Reshaping a minibinder against a MarR family regulator

A histidine stands out from one of the target's helices, just ahead of a stretch rich in alanine and glycine. It marks a site that also takes in neighbouring helices, strands and an acidic loop. The target is a MarR family DNA-binding transcriptional regulator from Actinomycetes, and the binder is a helical miniprotein of 90 residues.

Target sequence: MEEPPNELAWAVHHLATAAAEVDAATARRMGLSAGDFLALKHLMVAEEPIGPVELGRLLGLTSGAATGLVDRLQRAGWVDRAPHPGDRRRQVLTATPRTTEAVLAELHPLAGDIARVSAALPAEHRRLVIDVLHDLARLHRRRTGEGRSSDRAKVE

Starting binder: MSEAERMELEFLIDMYLLQAKKHIKAHGPGSENKEIDEEIEKAKEILRTFSLEELSEFIRAYAKEAEKDGNPANNLGILMELAEEFKARQ

Co-folded model of the target and the binder:
Amino acid sequence: MEEPPNELAWAVHHLATAAAEVDAATARRMGLSAGDFLALKHLMVAEEPIGPVELGRLLGLTSGAATGLVDRLQRAGWVDRAPHPGDRRRQVLTATPRTTEAVLAELHPLAGDIARVSAALPAEHRRLVIDVLHDLARLHRRRTGEGRSSDRAKVE
Amino acid sequence: MSEAERMELEFLIDMYLLQAKKHIKAHGPGSENKEIDEEIEKAKEILRTFSLEELSEFIRAYAKEAEKDGNPANNLGILMELAEEFKARQ
């Protein structure tokens, strides 16, 4: 049997680059740099409150650049700081109502397009696609510096 | 009502609930994650009874009330009160 081409990997690559183009266009419409918008997106989608250190790591920034970014976003009214619930020396960041409204307004049309794609699938196929996308997202995150450390330890 | 249109509005609600949960964790002491999750599920149950038009109207009303209140740690409570109010109008 001839082995099929790796069409999934190509599809994932094209999806990732298309998503980055959407993010860049969205940042421009909001009057933000690409990095500033990506920071807000990370804050919005994180399951738990994250702090400036983790945000900087996610964006690939030095600690000084991350501090400057957070200060800028706070001054402009995009983020708030709060003490970390478990360690008062640390801070967490939350999206202000301004961020929530602006980001969701930008995401809304694409969410509608994605919903139409989803609704066109039979329910069992929809579940399969969702599970695969979650797995692929986890694989991508593992390829960051933190994910690579985990993979090396596991091999060992 | 279109399944796709409802999925779209439910995505917006999920994002609003996620932000409300994080604000309570960051700015509001004392609430347990279980209690917050139970309130969120209760809200979702009420919202499932809404027509597409009611859900759309609800989202706009919530955004307006949350902005007017100005304290995001109150957002889950605001959402619940509005959900109950809209349900009572059915």

All structures and binding outcomes here are computed, not measured. Each round mutates the best binder so far, the incumbent, and is compared with it. At the outset, the binder's first helix runs from the target's Arg126, past His108 and Met44, to the strand bearing Thr94.

Q: What happens when Met15, midway along the binder's first helix, changes to Leu?

A: Predicted affinity decreases. Both side chains pack against the target's Met44 and Leu104, so the list of partners does not explain the difference. Possibly the flexible, unbranched methionine fits between them better than leucine does. Met15 stays.

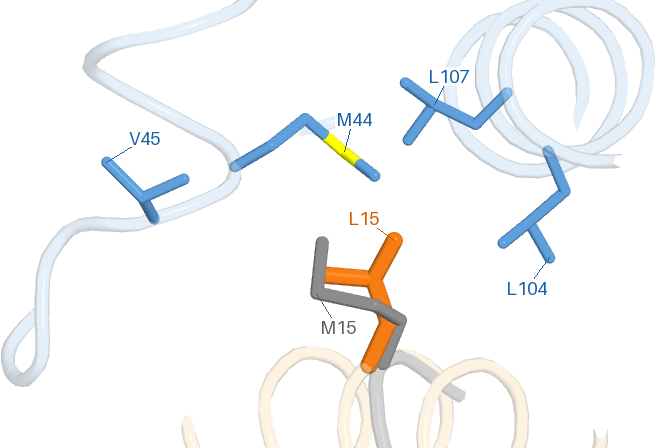
Met15 to Leu beside the target's Met44 and Leu104, with the old side chain gray, the new one orange and target residues blue. Dashes in these pictures mark polar contacts in a single prediction; only those that persist from model to model count as bonds in the text.

Q: How does the binder respond to Pro72 to Val, in its fourth helix?

A: Predicted affinity is about the same. Proline rests against the target's Pro97, whereas valine finds no lasting partner. That contact appears to contribute little, and the incumbent keeps its proline.

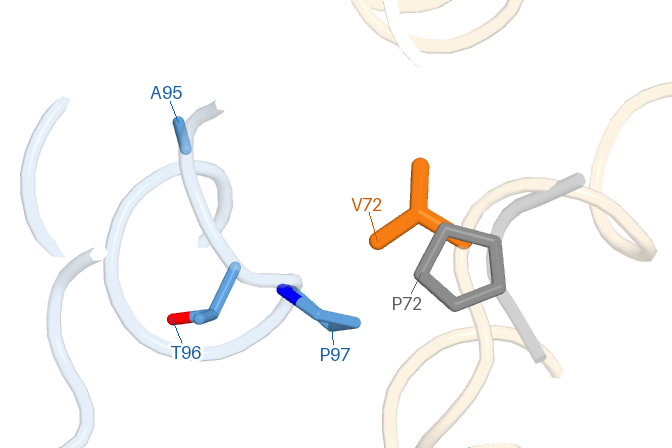
Pro72 to Val, with the target's Ala95, Thr96 and Pro97.

Q: What comes of Ala26 to Gln, near the end of the first helix?

A: There is a large decrease in predicted affinity. Alanine only grazes the target's Pro49, Ala82, Pro83, Val92 and Thr94. Glutamine presses against Val92 and Thr94 and hydrogen bonds to the latter, which sounds like a gain. But a methyl group with neighbours all around may leave little spare room, so crowding is a plausible cost. Ala26 is retained.

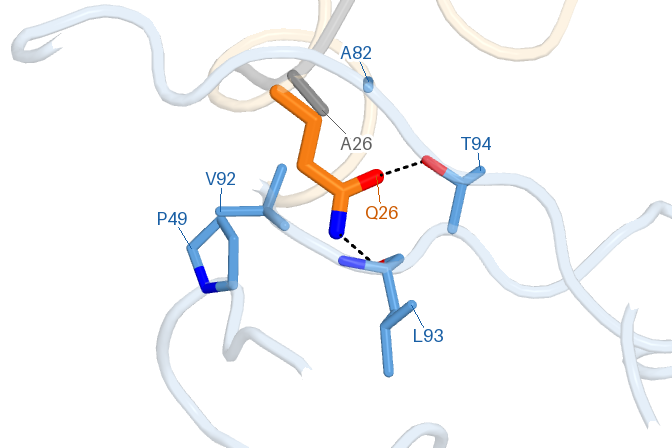
Ala26 to Gln among the target's Pro49, Ala82, Val92 and Thr94.

Q: What does Leu12 to His do, earlier in the same helix?

A: It leaves predicted affinity essentially unchanged. Leucine lies against the target's His108, while histidine leans on Leu104. One bulky side chain replaces another and trades partners to no evident advantage, so the starting design remains the incumbent.

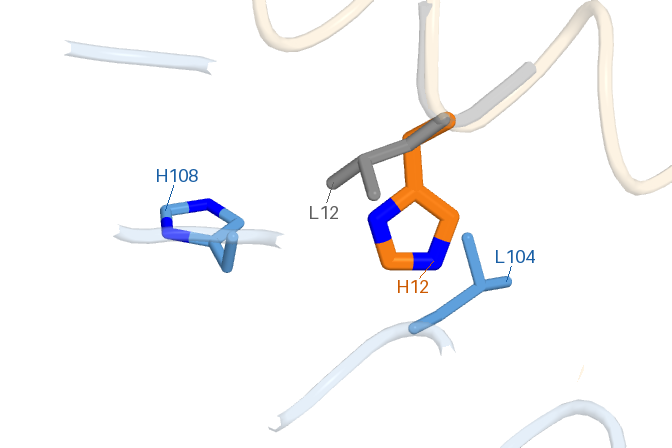
Leu12 to His near the target's Leu104 and His108.

Q: And Leu12 to Asn?

A: Predicted affinity increases. Asparagine gives up the packing on His108 and merely brushes the target's Leu104. Elsewhere, binder Met7 shifts from Ala115 to Ser118, Gln19 reaches Thr100 and His23 reaches Pro97, while Glu8 and Phe11 shed some packing. Since leucine and histidine perform alike, one reading is that a smaller polar residue lets the helix settle differently. Asn12 is carried forward.

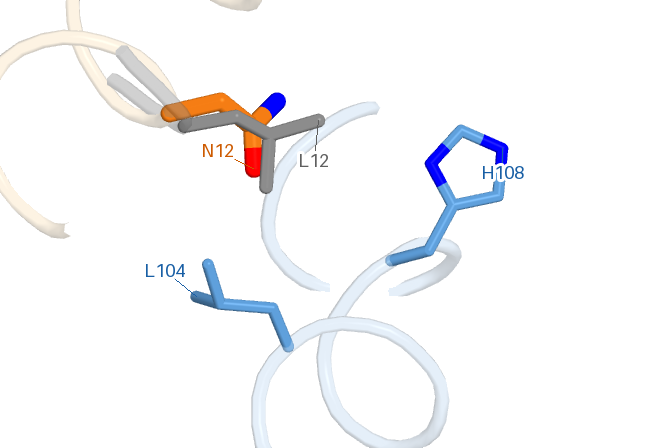
Leu12 to Asn near the target's Leu104 and His108.

Q: What follows from Tyr16 to Arg together with Leu18 to Tyr, both in the first helix?

A: Predicted affinity decreases sharply. Tyr16 packs on the target's Thr100 and Leu104 and hydrogen bonds to the Glu101 backbone. Arginine keeps Leu104 and forms a salt bridge with Glu101. Leu18 lies against the target's Glu47, while its replacement hydrogen bonds to the backbone from Val45 to Glu47.

Meanwhile, binder Lys22 loses its packing on Glu48 and Pro49, and His23 leaves Pro97. The new polar contacts may come at the expense of the fit nearby, but neither mutation can be blamed separately. Both are dropped.

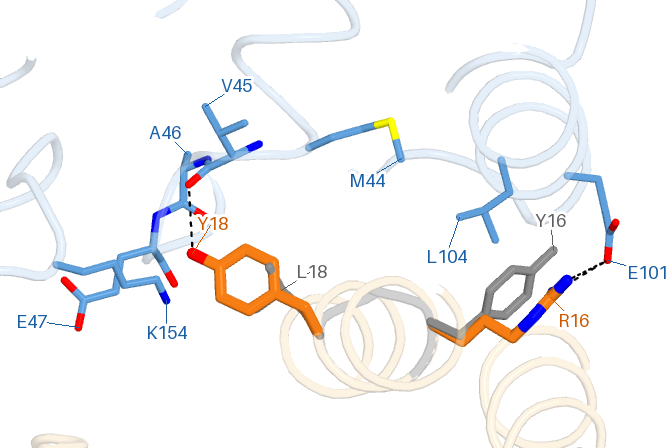
Tyr16 to Arg and Leu18 to Tyr, with the target's Val45, Ala46, Glu47, Glu101 and Leu104.

Q: How about Lys25 to Glu in the first helix, paired with Tyr62 to Glu in the third?

A: The pair brings a large decrease in predicted affinity. Lys25 forms a salt bridge with the target's Glu48, and glutamate puts a negative charge beside that same acid. Tyr62 packs on the target's Pro97, which glutamate fails to hold. Repulsion and lost packing are both reasonable explanations, and this round cannot divide the cost between them. The incumbent stands.

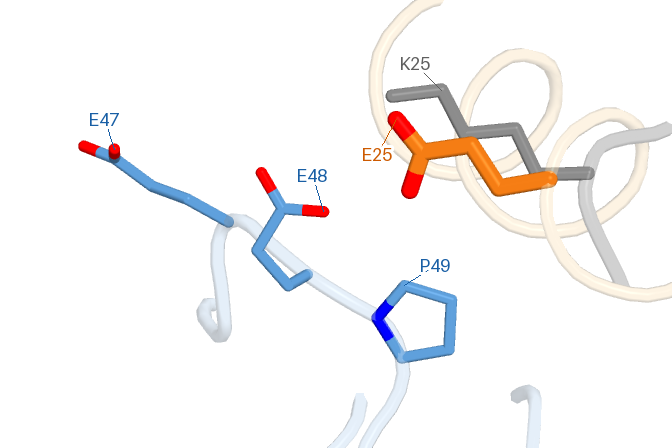
Lys25 to Glu beside the target's Glu47, Glu48 and Pro49.

Q: What is the effect of Ala4 to Leu, near the binder's N terminus?

A: Predicted affinity hardly moves. Leucine sits on the target's Ala115 and Arg116, just as alanine does. Binder Met7 gains Ala115 but loses Ser118 and Ala119, so the added bulk seems to rearrange the packing without improving it. Ala4 stays.

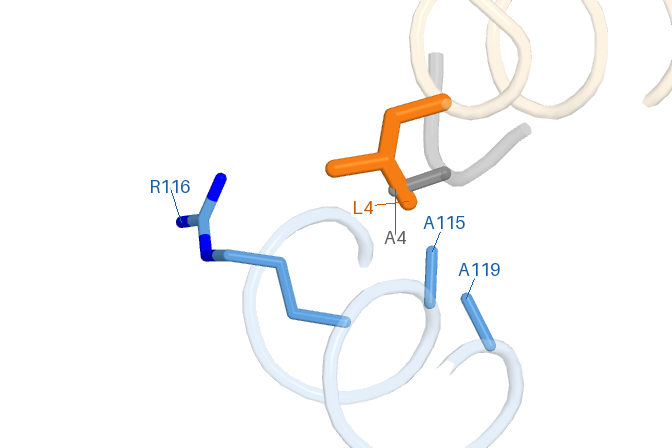
Ala4 to Leu, with the target's Ala115, Arg116 and Ala119.

Q: Where does His23 to Asn, late in the first helix, take the design?

A: It increases predicted affinity. Histidine packs on the target's Thr94 and Pro97 and hydrogen bonds to the Ala95 backbone. Asparagine instead hydrogen bonds to Asp80 and Thr94. A compact amide, able to both donate and accept, probably suits these polar strand residues. The gain comes even though binder Lys25 loses its salt bridge to Glu48 and Met15 slips off Met44. Asn23 joins Asn12 in the incumbent.

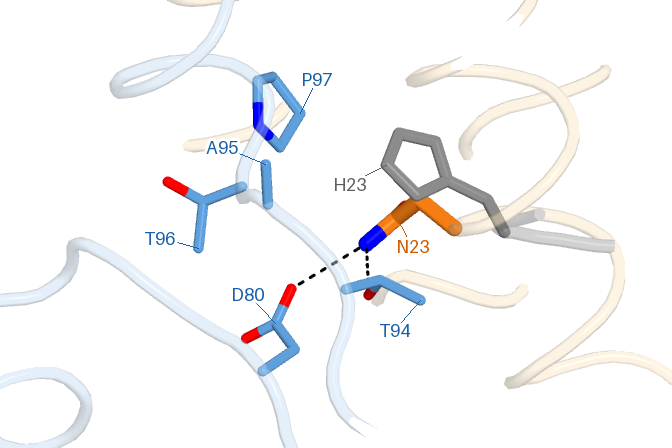
His23 to Asn, with the target's Asp80, Thr94, Ala95 and Pro97.

Q: What about its neighbour, with Lys22 to Tyr?

A: Predicted affinity decreases steeply. Lysine hydrogen bonds to the backbone of the target's Leu43, Met44 and Ala46, where a helix gives way to a loop. Carbonyl oxygens at a helix end are natural partners for a positive amino group. Tyrosine keeps the packing on Glu48 and Pro49, adds Ala46 and Leu93, and bonds to the backbone of Ile50 and Leu93, but this apparently cannot replace lysine's cap on the helix. Lys22 remains.

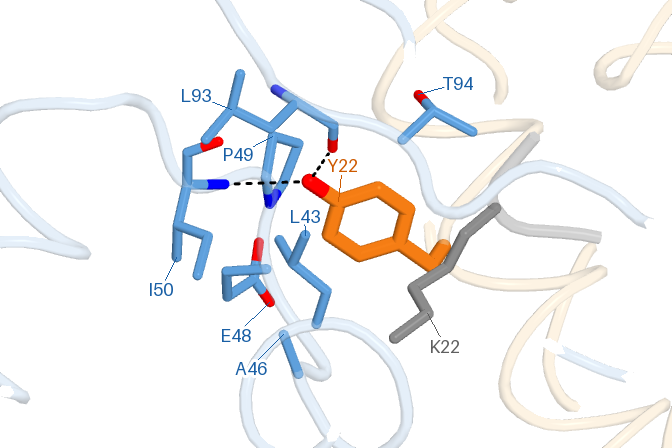
Lys22 to Tyr among the target's Leu43, Ala46, Glu48, Pro49, Ile50 and Leu93.

Q: What results from combining Glu8 to Asp with Asn23 to Gln, toward opposite ends of the first helix?

A: No real change in predicted affinity. Glu8 hydrogen bonds to the target's His108 and packs on Ala111 and Gly112, which the shorter aspartate scarcely reaches. Gln23 keeps the bond to Asp80 and swaps the bond to Thr94 for packing on Thr94 and Pro97. The mutations could each be neutral or could offset one another. Neither is kept.

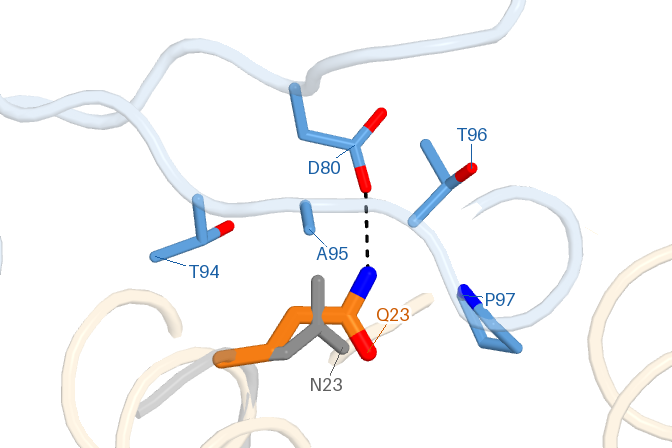
Asn23 to Gln, with the target's Asp80, Thr94 and Pro97.

Q: How does Asn75 to Leu fare in the fourth helix?

A: A decrease in predicted affinity follows. Leucine turns a glancing contact with the target's Pro97 into real packing. However, binder Asn23 loses its bond to Asp80, Phe11 leaves Ala111 and Ile59 leaves Glu101. These losses may outweigh the packing gained here and along the first helix. The mutation is set aside.

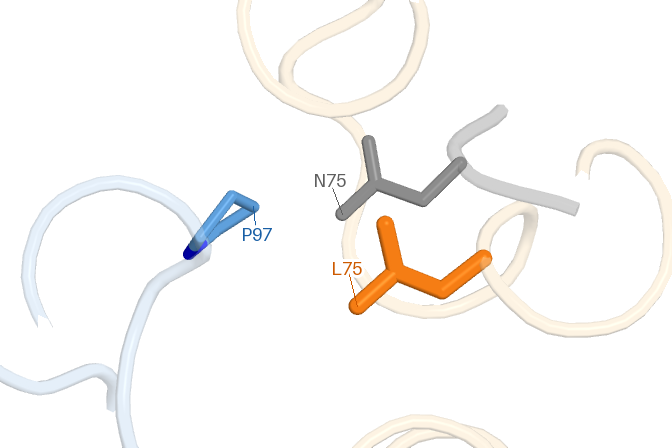
Asn75 to Leu beside the target's Pro97.

Q: Back at binder position 72, what does Pro72 to Glu do?

A: Predicted affinity decreases by a wide margin. In this incumbent, proline makes only faint contact with the target's Asp80. Glutamate packs on Pro97 but brings its charge close to Asp80, and the bond from binder Asn23 to that acid disappears. Valine was tolerated here in an earlier design, which points to the new charge, more than the missing proline, as the likely cause. Pro72 stays.

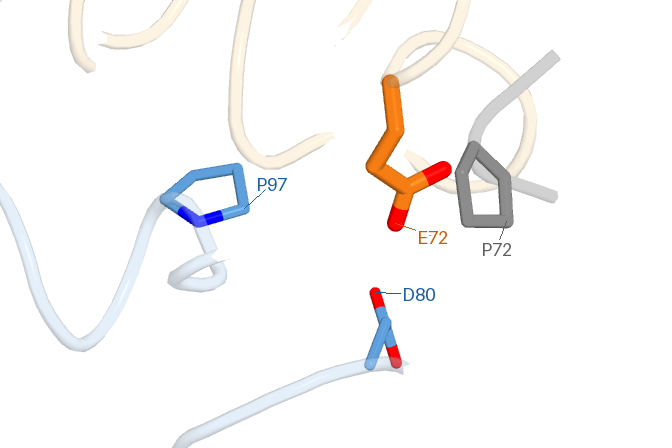
Pro72 to Glu, with the target's Asp80 and Pro97.

Q: What happens with Glu8 to Gln and Gln19 to Asn together in the first helix?

A: Together they increase predicted affinity. Gln8 preserves glutamate's reach, its packing on the target's Ala111 and Gly112 and its bond to His108. It also bonds to the His108 backbone, consistent with an amide's ability to donate a hydrogen bond. Asn19 keeps glutamine's packing and backbone bond at the target's Met44 but lets go of Thr100.

Elsewhere, binder Met15 regains Met44, His27 meets Asp80 and Arg60 packs on Glu101. The credit belongs to the pair, and both mutations enter the incumbent.

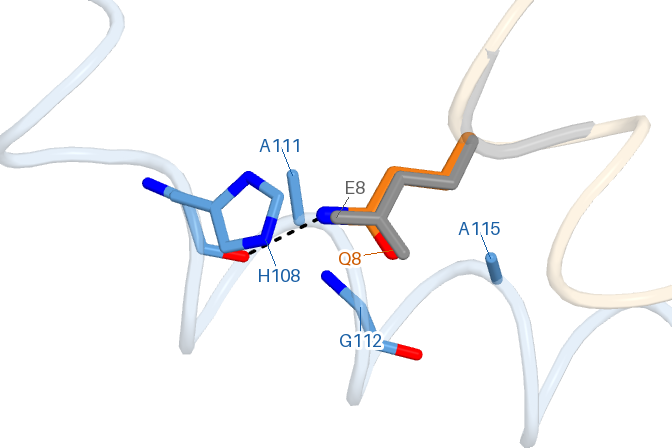
Glu8 to Gln, with the target's His108, Ala111 and Gly112.

Q: What does Glu3 to Asp do at the start of that helix?

A: Predicted affinity holds about level. Glutamate packs on the target's Ala119 and forms a salt bridge with Arg126. Aspartate loses the bridge and only skims Ala119. A salt bridge at the edge of an interface competes with water, which may be why this one seems dispensable. The incumbent keeps Glu3.

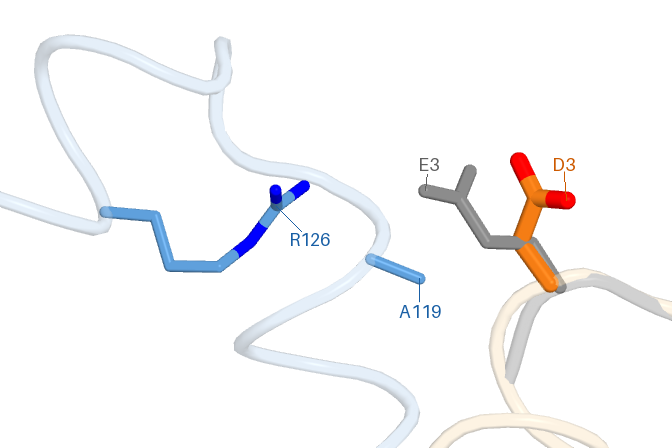
Glu3 to Asp, with the target's Ala119 and Arg126.

Q: How does Lys22 to Tyr behave in the present incumbent?

A: Again the decrease in predicted affinity is large. The backbone bonds to the target's Leu43, Met44 and Ala46 vanish, and this time tyrosine only packs on Ala46 and Glu48. Binder Asn23 and His27 also lose Asp80. Tyrosine's contacts differ between the two backgrounds, but lysine's bonds go in both, supporting the idea that they matter. Lys22 is kept.

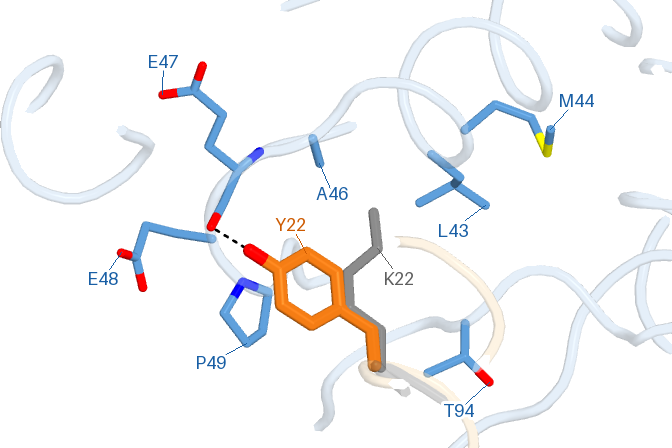
Lys22 to Tyr, with the target's Leu43, Met44, Ala46 and Glu48.

The best design overall carries Glu8 to Gln, Leu12 to Asn, Gln19 to Asn and His23 to Asn. Its predicted affinity is far higher than the starting binder's, and its interface is modelled with confidence.

Final binder: MSEAERMQLEFNIDMYLLNAKKNIKAHGPGSENKEIDEEIEKAKEILRTFSLEELSEFIRAYAKEAEKDGNPANNLGILMELAEEFKARQ

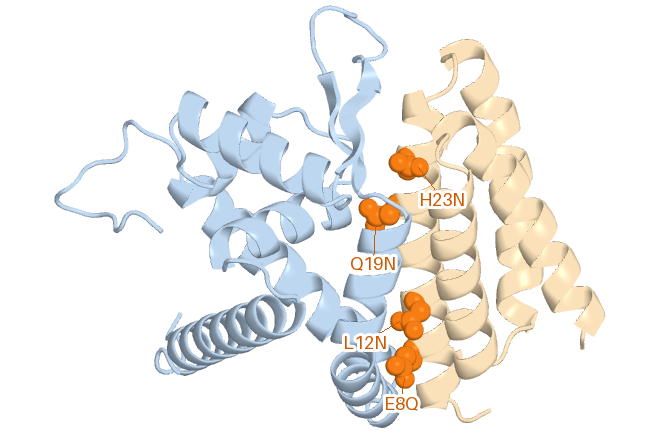
The final complex, with the target pale blue, the binder pale orange and the side chains that differ from the start as orange spheres.

So what does this target want? The predictions favor a long binder helix with polar groups placed within reach of specific partners. Lys22 caps the target backbone at Leu43, Met44 and Ala46, and Asn23 links the target's Asp80 and Thr94. Gln8 at the target's His108 and Asn19 at its Met44 are favored as a pair. Between them, the predictions prefer methionine to leucine at binder position 15, against the target's Met44 and Leu104, and a small polar residue at position 12. Binder Met7 and Phe11 cover the target's alanine-rich stretch, while the third helix, including Arg60 and Tyr62, meets its Glu101 and Pro97, though these contacts are not tested singly.

Binder positions 3 and 4 tolerate the changes tried. The predictions disfavor tyrosine at 22, a long side chain such as glutamine at 26, leucine at 75, and Arg16 combined with Tyr18. They also argue against negative charge near the target's Asp80 and, less certainly, near its Glu48. An added contact is not enough on its own, since several mutations make new ones while predicted affinity decreases.